The target was large ribosomal subunit protein uL18 from Candidatus Saccharibacteria.

Target sequence: MNSLKKKIHNSNLRKNRVRAKISGTPERPRLSARISNLHVSAQIIDDTTHQTIASVTTVGQKTAKGNLTEKATWVGNEIAKKAKANKVKQVAFDRGDKKYHGRIKALADAARAGGLEF

Starting antibody Fv: VH: EVQLVQSGAEVKKPGESLKISCKGSGYLSISLIIAWVRQMPGKGLEWMGMIMVYFGTPRYSPSFQGQVTISADKSITTAYLQWSSLKASDTAMYYCARDDVSKDIPFDYWGQGTLVTVSS VL: DIVMTQTPLSSPVTLGQPASISCRSSQSLLDAFGENRLSWLQQRPGQPPRLLIYRASNRASGVPDRFSGSGAGTDFTLKISRVEAEDVGVYYCMQLRSAPYTFGGGTKVEIK

In silico complex, binder last:
């Protein structure tokens, strides 16, 4: 097996493991967060239909100011508001392999304060 | 040092309006939450709701939804609890408590309390 | 709503002796990150509540080490290893797992 085939195979195994751990349903959709060097985003996803129920990003948002922790707090608050508008109370939080600290913690804590359960 | 300073005791009659305040000291954090907790005479504690002060977004216990209004003025780091028409059953001690979401130590500071007495 | 059941209702204790307070929740307080969302509060006579323990077992700043919290899931305990006169008051557990946030009924600790 050449190096390219092994890289593709290993990538597929990692994708399958992540999906096996956390999968969103209509009753308990998946909350997914992404944090880059400049921006924070979050989505609530029904994995049974592959539909995004709600989405928030700091890209293009003048009201989402401050450092990444403050942006994560803003995103957490906003995604919880949109979840409520879509009658979502419980979510499966997709943290991947990240520990509960830093910007992920700020987002998760703000989302809980806004009414999400996970 | 963090302090929460509440407005003074109130003596009111049924049907009157009331707005009490809880002022936080120091710089406003985007992650600051102020919660309101009721303690009826001789009774335990009840969470009424809370507000993310920077965003002005209140959240209510179902038992208090529609009974009170929680609001904030972020320019002075102050939260408010408001009744449009007081009832005798609103007689209680009202506490505010702080949570800074970024520190994950919930309700680590409490105000001194505001005694509200509603009598006819 | 998560119901918090606290026992005993009253705990008269001889000075210097231990006290133990139980708190049980109708649902697990364990969150998606493995933290139990349970706090313990102390309310001394005529005073506002004060945070003692957060996330089941962490002492808040300035809380003496004679106070300890333990437990997980639905079953939690606050222990005072050696009760002092200043420990008189009412102790509450509070869950922060799911709104509305709810308190136990309180346990009055007093010196007999």
């Amino acid at each position: 097996m050449n190096s390219l085939k092994k890289k593709i195979h290993n990538s597929n195994l990692r994708k399958n493991r992540v999906r096996a751990k956390i999968s969103g349903t209509p009753e308990r959709p998946r909350l997914s967060a992404r944090i880059s060097n400049l921006h924070v985003s979050a989505q609530i996803i029904d994995d049974t239909t592959h539909q995004t129920i709600a989405s928030v990003t700091t890209v293009g948002q003048k009201t989402a100011k401050g450092n990444l922790t403050e942006k994560a707090t803003w995103v957490g608050n906003e995604i919880a508001k949109k979840a409520k508008a879509n009658k979502v109370k419980q979510v499966a939080f997709d943290r991947g392999d990240k520990k509960y600290h830093g910007r992920i913690k700020a987002l998760a804590d703000a989302a809980r304060a806004g009414g999400l359960e996970f | 040092e963090v302090q929460l300073v509440q407005s003074g005791a109130e003596v009111k009659k049924p049907g009157e309006s009331l707005k009490i305040s809880c002022k936080g000291s120091g710089y406003l954090s985007i992650s600051l939450i102020i919660a309101w907790v009721r303690q009826m005479p001789g009774k335990g504690l009840e969470w009424m709701g809370m507000i993310m002060v920077y965003f002005g977004t209140p959240r209510y216990s179902p038992s208090f939804q529609g009974q009170v209004t929680i609001s904030a003025d972020k320019s002075i780091t102050t939260a408010y609890l408001q009744w449009s028409s007081l009832k005798a059953s609103d007689t209680a001690m009202y506490y505010c408590a702080r949570d800074d979401v970024s520190k994950d130590i919930p309700f680590d500071y409490w105000g001194q309390g505001t005694l509200v007495t509603v009598s006819s | 709503d998560i119901v918090m059941t606290q026992t005993p209702l009253s705990s008269p204790v001889t000075l210097g002796q231990p006290a133990s307070i139980s708190c049980r929740s109708s649902q697990s307080l364990l969150d998606a990150f493995g933290e139990n969302r349970l706090s313990w509060l102390q309310q001394r006579p005529g005073q506002p509540p004060r945070l003692l323990i957060y996330r089941a077992s962490n002492r808040a700043s300035g809380v003496p080490d004679r106070f300890s919290g333990s437990g997980a899931g639905t079953d939690f305990t606050l222990k005072i290893s050696r009760v002092e006169a200043e420990d008189v008051g009412v102790y509450y557990c509070m869950q922060l797992r799911s709104a509305p946030y709810t308190f136990g009924g309180g346990t009055k600790v007093e010196i007999k």

All structures and binding outcomes described here were predicted by computation, and none was measured experimentally.

## Variant 1: heavy-chain Phe55 to Asn

Mutation of heavy-chain Phe55 to Asn in CDR-H2 (numbering is sequential along each chain) was predicted to impair binding relative to the starting design. The phenyl ring had rested against Trp74 and Asn77 on a target helix. Asn is smaller and polar, and probably could not replace that packing, although the variant gave no reliable bound structure in which to check.

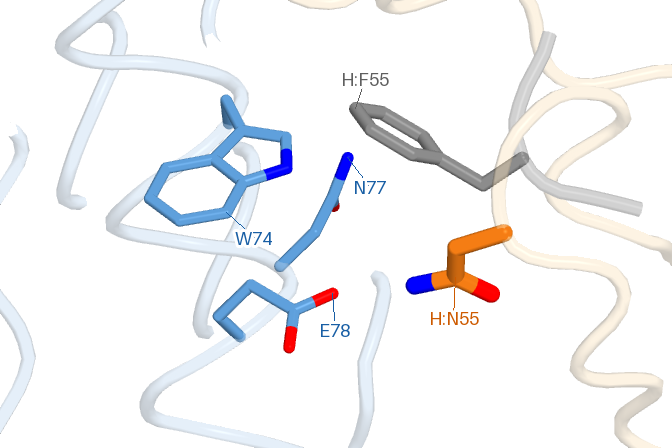
Heavy-chain Phe55 to Asn, with the old side chain in gray, the new one in orange, and target Trp74, Asn77 and Glu78 in blue. Here and below, any dashes link polar atoms that lie close in one sampled model; the text goes by what most predictions agree on, which may be fewer bonds.

## Variant 2: heavy-chain Phe55 to Trp

Changing heavy-chain Phe55 to Trp produced a variant that underperformed the starting design in silico. Its placement on the target was uncertain. Trp preserved aromatic character, so the result suggested that ring size or shape also mattered beside target Trp74 and Asn77.

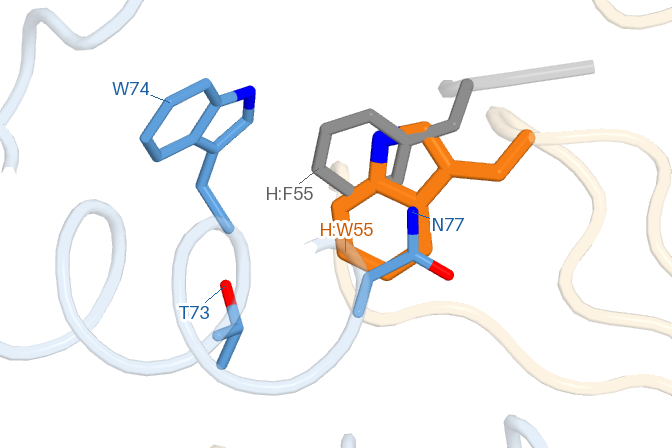
Heavy-chain Phe55 to Trp, shown with target Thr73, Trp74 and Asn77.

## Variant 3: light-chain Arg37 to Tyr

In CDR-L1, light-chain Arg37 to Tyr was predicted to be deleterious. The arginine had lain near target Arg112, a potentially repulsive pairing that a neutral residue would remove. Any such relief was apparently outweighed, perhaps because the positive charge was useful elsewhere or the rigid ring fitted poorly. The new contacts could not be assigned with confidence.

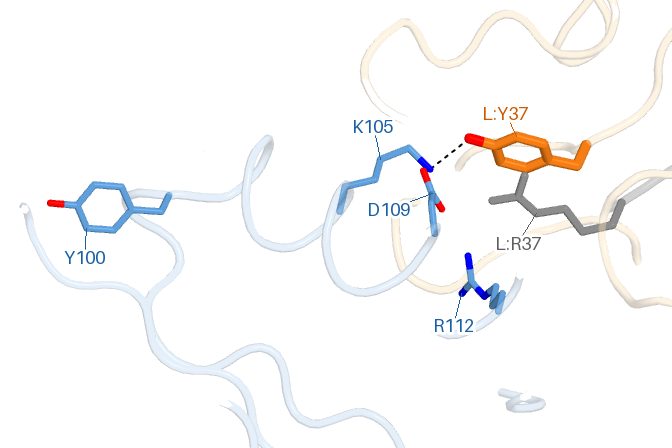
Light-chain Arg37 to Tyr, shown with target Tyr100, Lys105, Asp109 and Arg112.

## Variant 4: heavy-chain Lys103 to Asp

The charge reversal of heavy-chain Lys103 to Asp, in CDR-H3, was expected to give a weaker binder than the starting design. The lysine had made no persistent contact with the target, and no dependable complex was obtained with Asp. Direct contacts therefore did not explain the result.

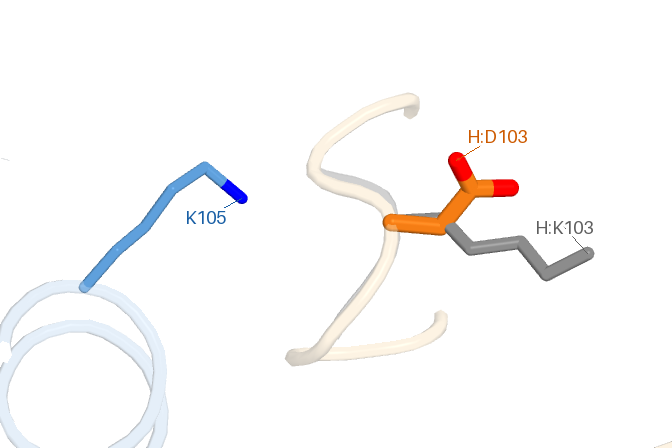
Heavy-chain Lys103 to Asp, shown with target Lys105.

## Variant 5: heavy-chain Phe55 to Leu

The variant carrying heavy-chain Phe55 to Leu was inferior by the score, and its binding geometry was unresolved. Leu is hydrophobic but lacks the broad, flat face that Phe had presented to target Trp74 and Asn77. Hydrophobicity alone thus appeared insufficient here.

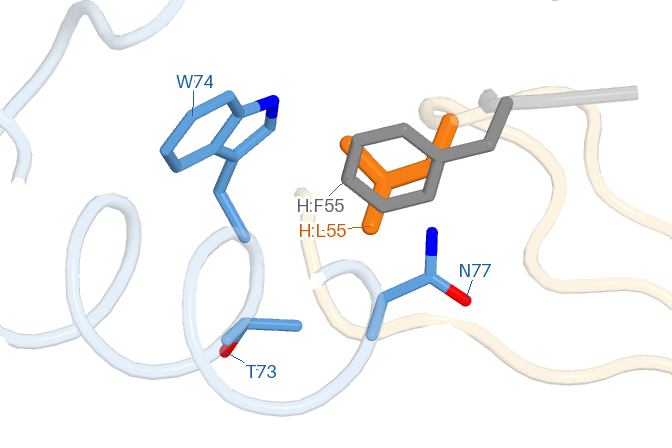
Heavy-chain Phe55 to Leu, shown with target Thr73, Trp74 and Asn77.

## Variant 6: heavy-chain Phe55 to Tyr

Heavy-chain Phe55 to Tyr was predicted to impair binding. This mutation added only a hydroxyl to the ring that had lain against target Trp74 and Asn77. The group may have been crowded or costly to remove from water, but the modelled complex was too uncertain to distinguish these possibilities.

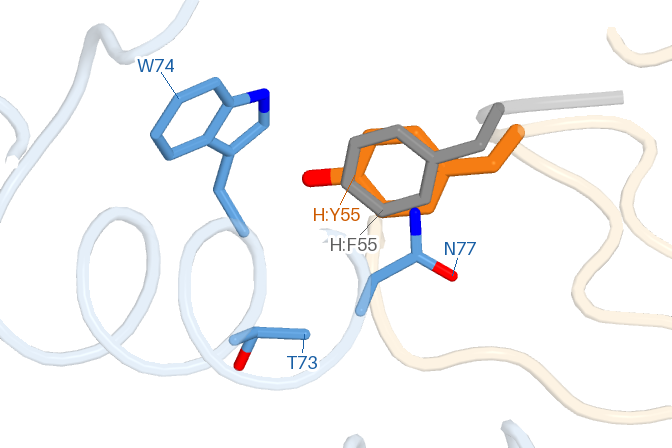
Heavy-chain Phe55 to Tyr, shown with target Thr73, Trp74 and Asn77.

## Variant 7: heavy-chain Ile30 to Pro

With heavy-chain Ile30 changed to Pro in CDR-H1, the antibody underperformed in silico. Ile had packed against Glu70 and Thr73, on the target helix that also carries Trp74. Pro has less reach and restricts the backbone, so it could have weakened that packing or reshaped the loop. No trustworthy arrangement emerged for the variant.

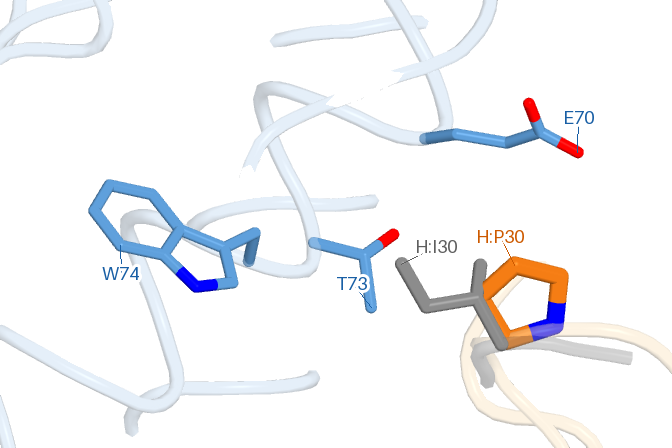
Heavy-chain Ile30 to Pro, shown with target Glu70, Thr73 and Trp74.

## Variant 8: light-chain Tyr101 to Thr

Light-chain Tyr101 to Thr, in CDR-L3, was predicted to be deleterious. The tyrosine had only grazed target Arg112 and Ala113, and the variant could not be placed reliably. Such marginal contacts explained little, although the large ring may have supported the neighboring antibody loops.

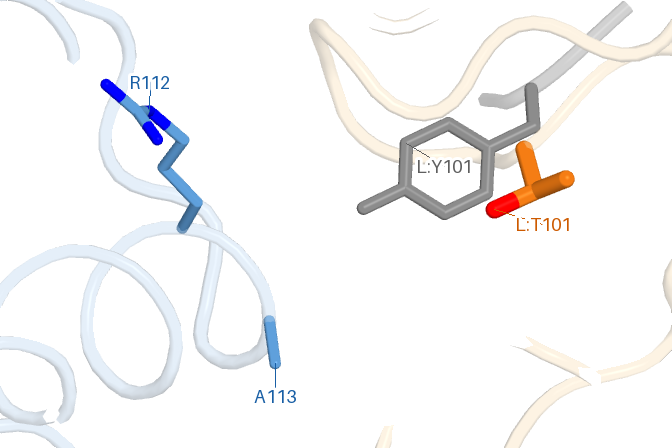
Light-chain Tyr101 to Thr, shown with target Arg112 and Ala113.

## Variant 9: heavy-chain Ser31 to Ala

Mutating heavy-chain Ser31 to Ala in CDR-H1 was expected to yield a weaker binder. Ser had made only glancing contact with target Thr73. Its hydroxyl may have had a polar role, but without a credible structure of the variant this remained conjecture. The starting design was still the current lead.

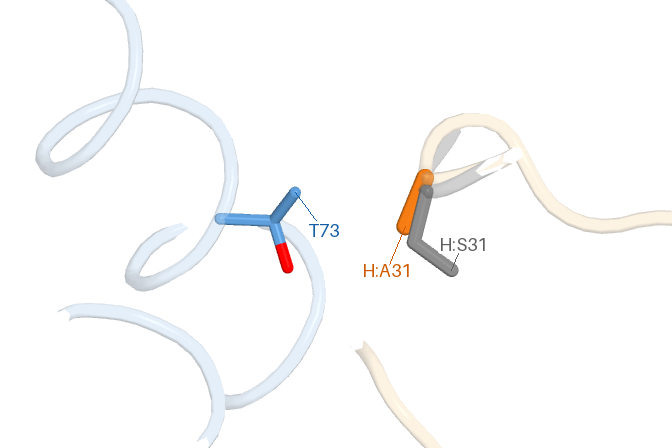
Heavy-chain Ser31 to Ala, shown with target Thr73.

## Variant 10: heavy-chain Val101 to Ile

In CDR-H3, heavy-chain Val101 to Ile was predicted to improve binding greatly. Val had packed against target Asp109, whereas Ile also reached Ala106 and Ala110 on the same helix. Small alanine side chains leave a shallow nonpolar surface, which the extra carbon of Ile plausibly covered more fully.

Elsewhere, heavy-chain Ile30 gained packing with target Trp74, heavy-chain Met52 met target Ala110, and heavy-chain Thr57 formed a hydrogen bond to target Asn77. Heavy-chain Arg59 lost contact with target Gly114, and light-chain Asp31 lost its packing and salt bridge with target Arg112. This variant became the current lead.

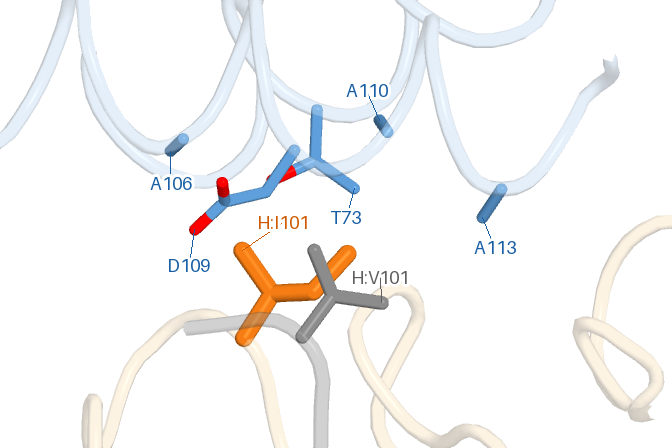
Heavy-chain Val101 to Ile, shown with target Thr73, Ala106, Asp109, Ala110 and Ala113.

## Variant 11: light-chain Arg37 to Lys

Light-chain Arg37 to Lys was predicted to be neutral. In the current lead, Arg formed a salt bridge with target Asp109 while lying near the positive charges of target Lys105 and Arg112. Lys retained only the proximity to Lys105, so the loss of an attraction may have been offset by the loss of a repulsion. The mutation was not carried forward.

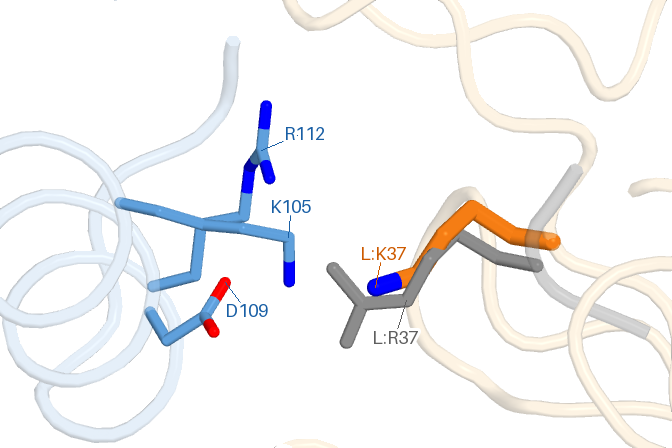
Light-chain Arg37 to Lys, shown with target Lys105, Asp109 and Arg112.

## Variant 12: light-chain Gly34 to Asp

The variant with light-chain Gly34 to Asp, in CDR-L1, outperformed the current lead in silico. Gly had made no stable target contact, while Asp came just within reach of Arg95 in a target loop. Although the contact was slight, attraction between the carboxylate and the arginine could account for the gain. The mutation was retained alongside heavy-chain Ile101.

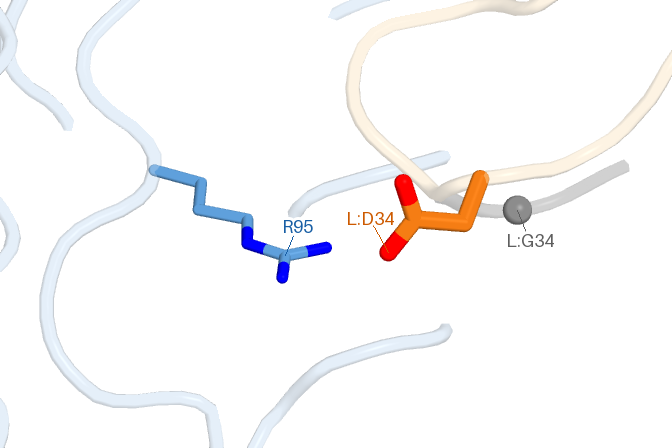
Light-chain Gly34 to Asp, shown with target Arg95.

## Variant 13: heavy-chain Phe55 to Thr

Heavy-chain Phe55 to Thr left the design far inferior to the current lead by the score. Thr formed a hydrogen bond to target Asn77 but lost the ring's packing against that residue and Trp74. The polar contact was apparently a poor substitute for aromatic surface.

Heavy-chain Met52 also shifted from target Ala110 and Ala113 to Asn77, and heavy-chain Asp104 ceased packing against target Lys105. New contacts from heavy-chain Ser31 and Thr57 to target Thr73 and Lys81, respectively, did not rescue the variant.

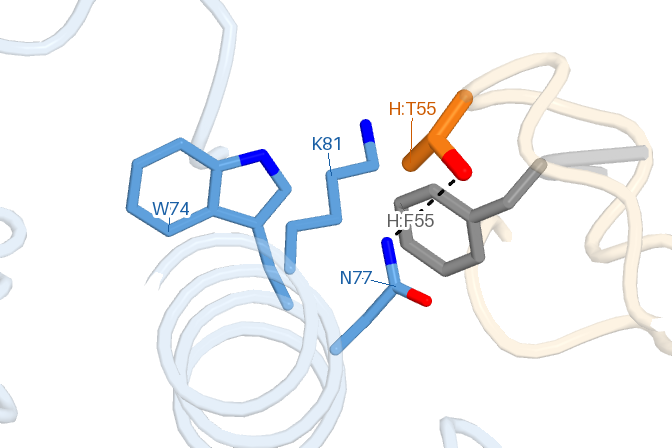
Heavy-chain Phe55 to Thr, shown with target Trp74, Asn77 and Lys81.

## Variant 14: heavy-chain Ile101 to Val

Reverting heavy-chain Ile101 to Val was predicted to impair binding. Val kept contact with target Ala106 and Asp109 but no longer reached Ala110. Heavy-chain Ser31 gained a hydrogen bond to target Thr73, while heavy-chain Asp104 lost its packing with target Lys105. The result supported the inference that the longer side chain covered this helix better, and Ile was kept.

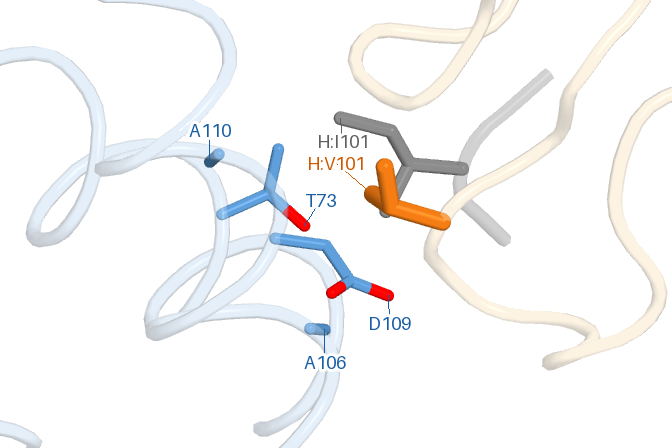
Heavy-chain Ile101 to Val, shown with target Thr73, Ala106, Asp109 and Ala110.

## Variant 15: light-chain Ala32 to Val

Light-chain Ala32 to Val, in CDR-L1, was expected to give a stronger binder than the current lead. The residue kept its backbone hydrogen bond to target Arg95, and the branched side chain added packing against target Phe118. This nonpolar contact was a likely source of the gain. Light-chain Arg37 also moved clear of the like-charged target Lys105, and heavy-chain Asp104 stopped packing against that lysine. The mutation was carried forward.

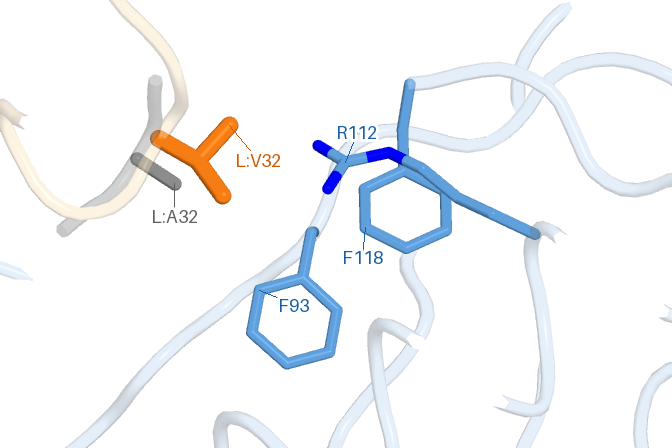
Light-chain Ala32 to Val, shown with target Phe93, Arg112 and Phe118.

## Variant 16: heavy-chain Ile33 to Tyr

In CDR-H1, heavy-chain Ile33 to Tyr was predicted to be strongly deleterious. Ile had only brushed target Ala113, whereas Tyr packed against it. However, heavy-chain Met52 moved from target Ala113 to Asn77, heavy-chain Phe55 lost contact with Asn77, and heavy-chain Arg59 lost its hydrogen bond to the backbone of target Arg112. The bulky ring appeared to gain its contact by displacing CDR-H2.

Light-chain Val32 additionally reached target Phe93, and light-chain Arg37 again approached target Lys105. The mutation was not retained.

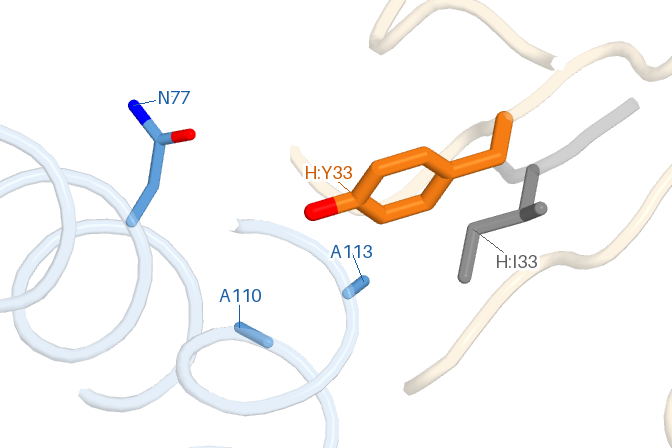
Heavy-chain Ile33 to Tyr, shown with target Asn77, Ala110 and Ala113.

## Final design and predicted preferences

The best design overall was variant 15, which combined heavy-chain Val101 to Ile, light-chain Gly34 to Asp and light-chain Ala32 to Val. It far outperformed the starting design in silico, and its interface was modelled with confidence.

Final sequence: VH: EVQLVQSGAEVKKPGESLKISCKGSGYLSISLIIAWVRQMPGKGLEWMGMIMVYFGTPRYSPSFQGQVTISADKSITTAYLQWSSLKASDTAMYYCARDDISKDIPFDYWGQGTLVTVSS VL: DIVMTQTPLSSPVTLGQPASISCRSSQSLLDVFDENRLSWLQQRPGQPPRLLIYRASNRASGVPDRFSGSGAGTDFTLKISRVEAEDVGVYYCMQLRSAPYTFGGGTKVEIK

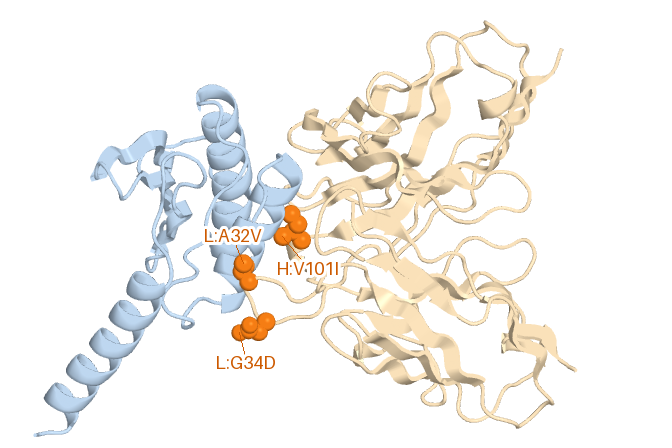
The final complex, with the target in pale blue, the antibody in pale orange, and side chains that differ from the start as orange spheres.

The predictions favored closely fitted nonpolar side chains against the target's helices. Heavy-chain position 101 preferred Ile to Val over target Ala106, Asp109 and Ala110. Heavy-chain position 55 preferred Phe against target Trp74 and Asn77, ahead of every polar, aliphatic or larger aromatic replacement tried. Around these, heavy-chain Ile30 covered target Glu70 and Trp74, heavy-chain Met50 and Met52 converged on target Ala113, and heavy-chain Arg59 hydrogen-bonded to the backbone of target Arg112.

At the target's loops, the predictions favored a small branched residue at light-chain position 32, beside target Phe118, and Asp at light-chain position 34, which formed a salt bridge with target Arg95 in the final model. Between them, light-chain Phe33 lay on a broad patch that included target Phe93, Ile104 and Ala108, although it was never varied. Complementary charges also paired heavy-chain Asp104 and light-chain Glu35 with target Lys105, and light-chain Arg37 with target Asp109. At light-chain position 37, Lys was tolerated but Tyr was not.

The predictions disfavored Pro at heavy-chain position 30 and a bulky ring at heavy-chain position 33. They also argued against treating residues with little target contact as freely replaceable, since the mutations at heavy-chain Ser31, heavy-chain Lys103 and light-chain Tyr101 all weakened computed binding. Overall, they favored modest additions of nonpolar surface or complementary charge that left the existing aromatic packing intact.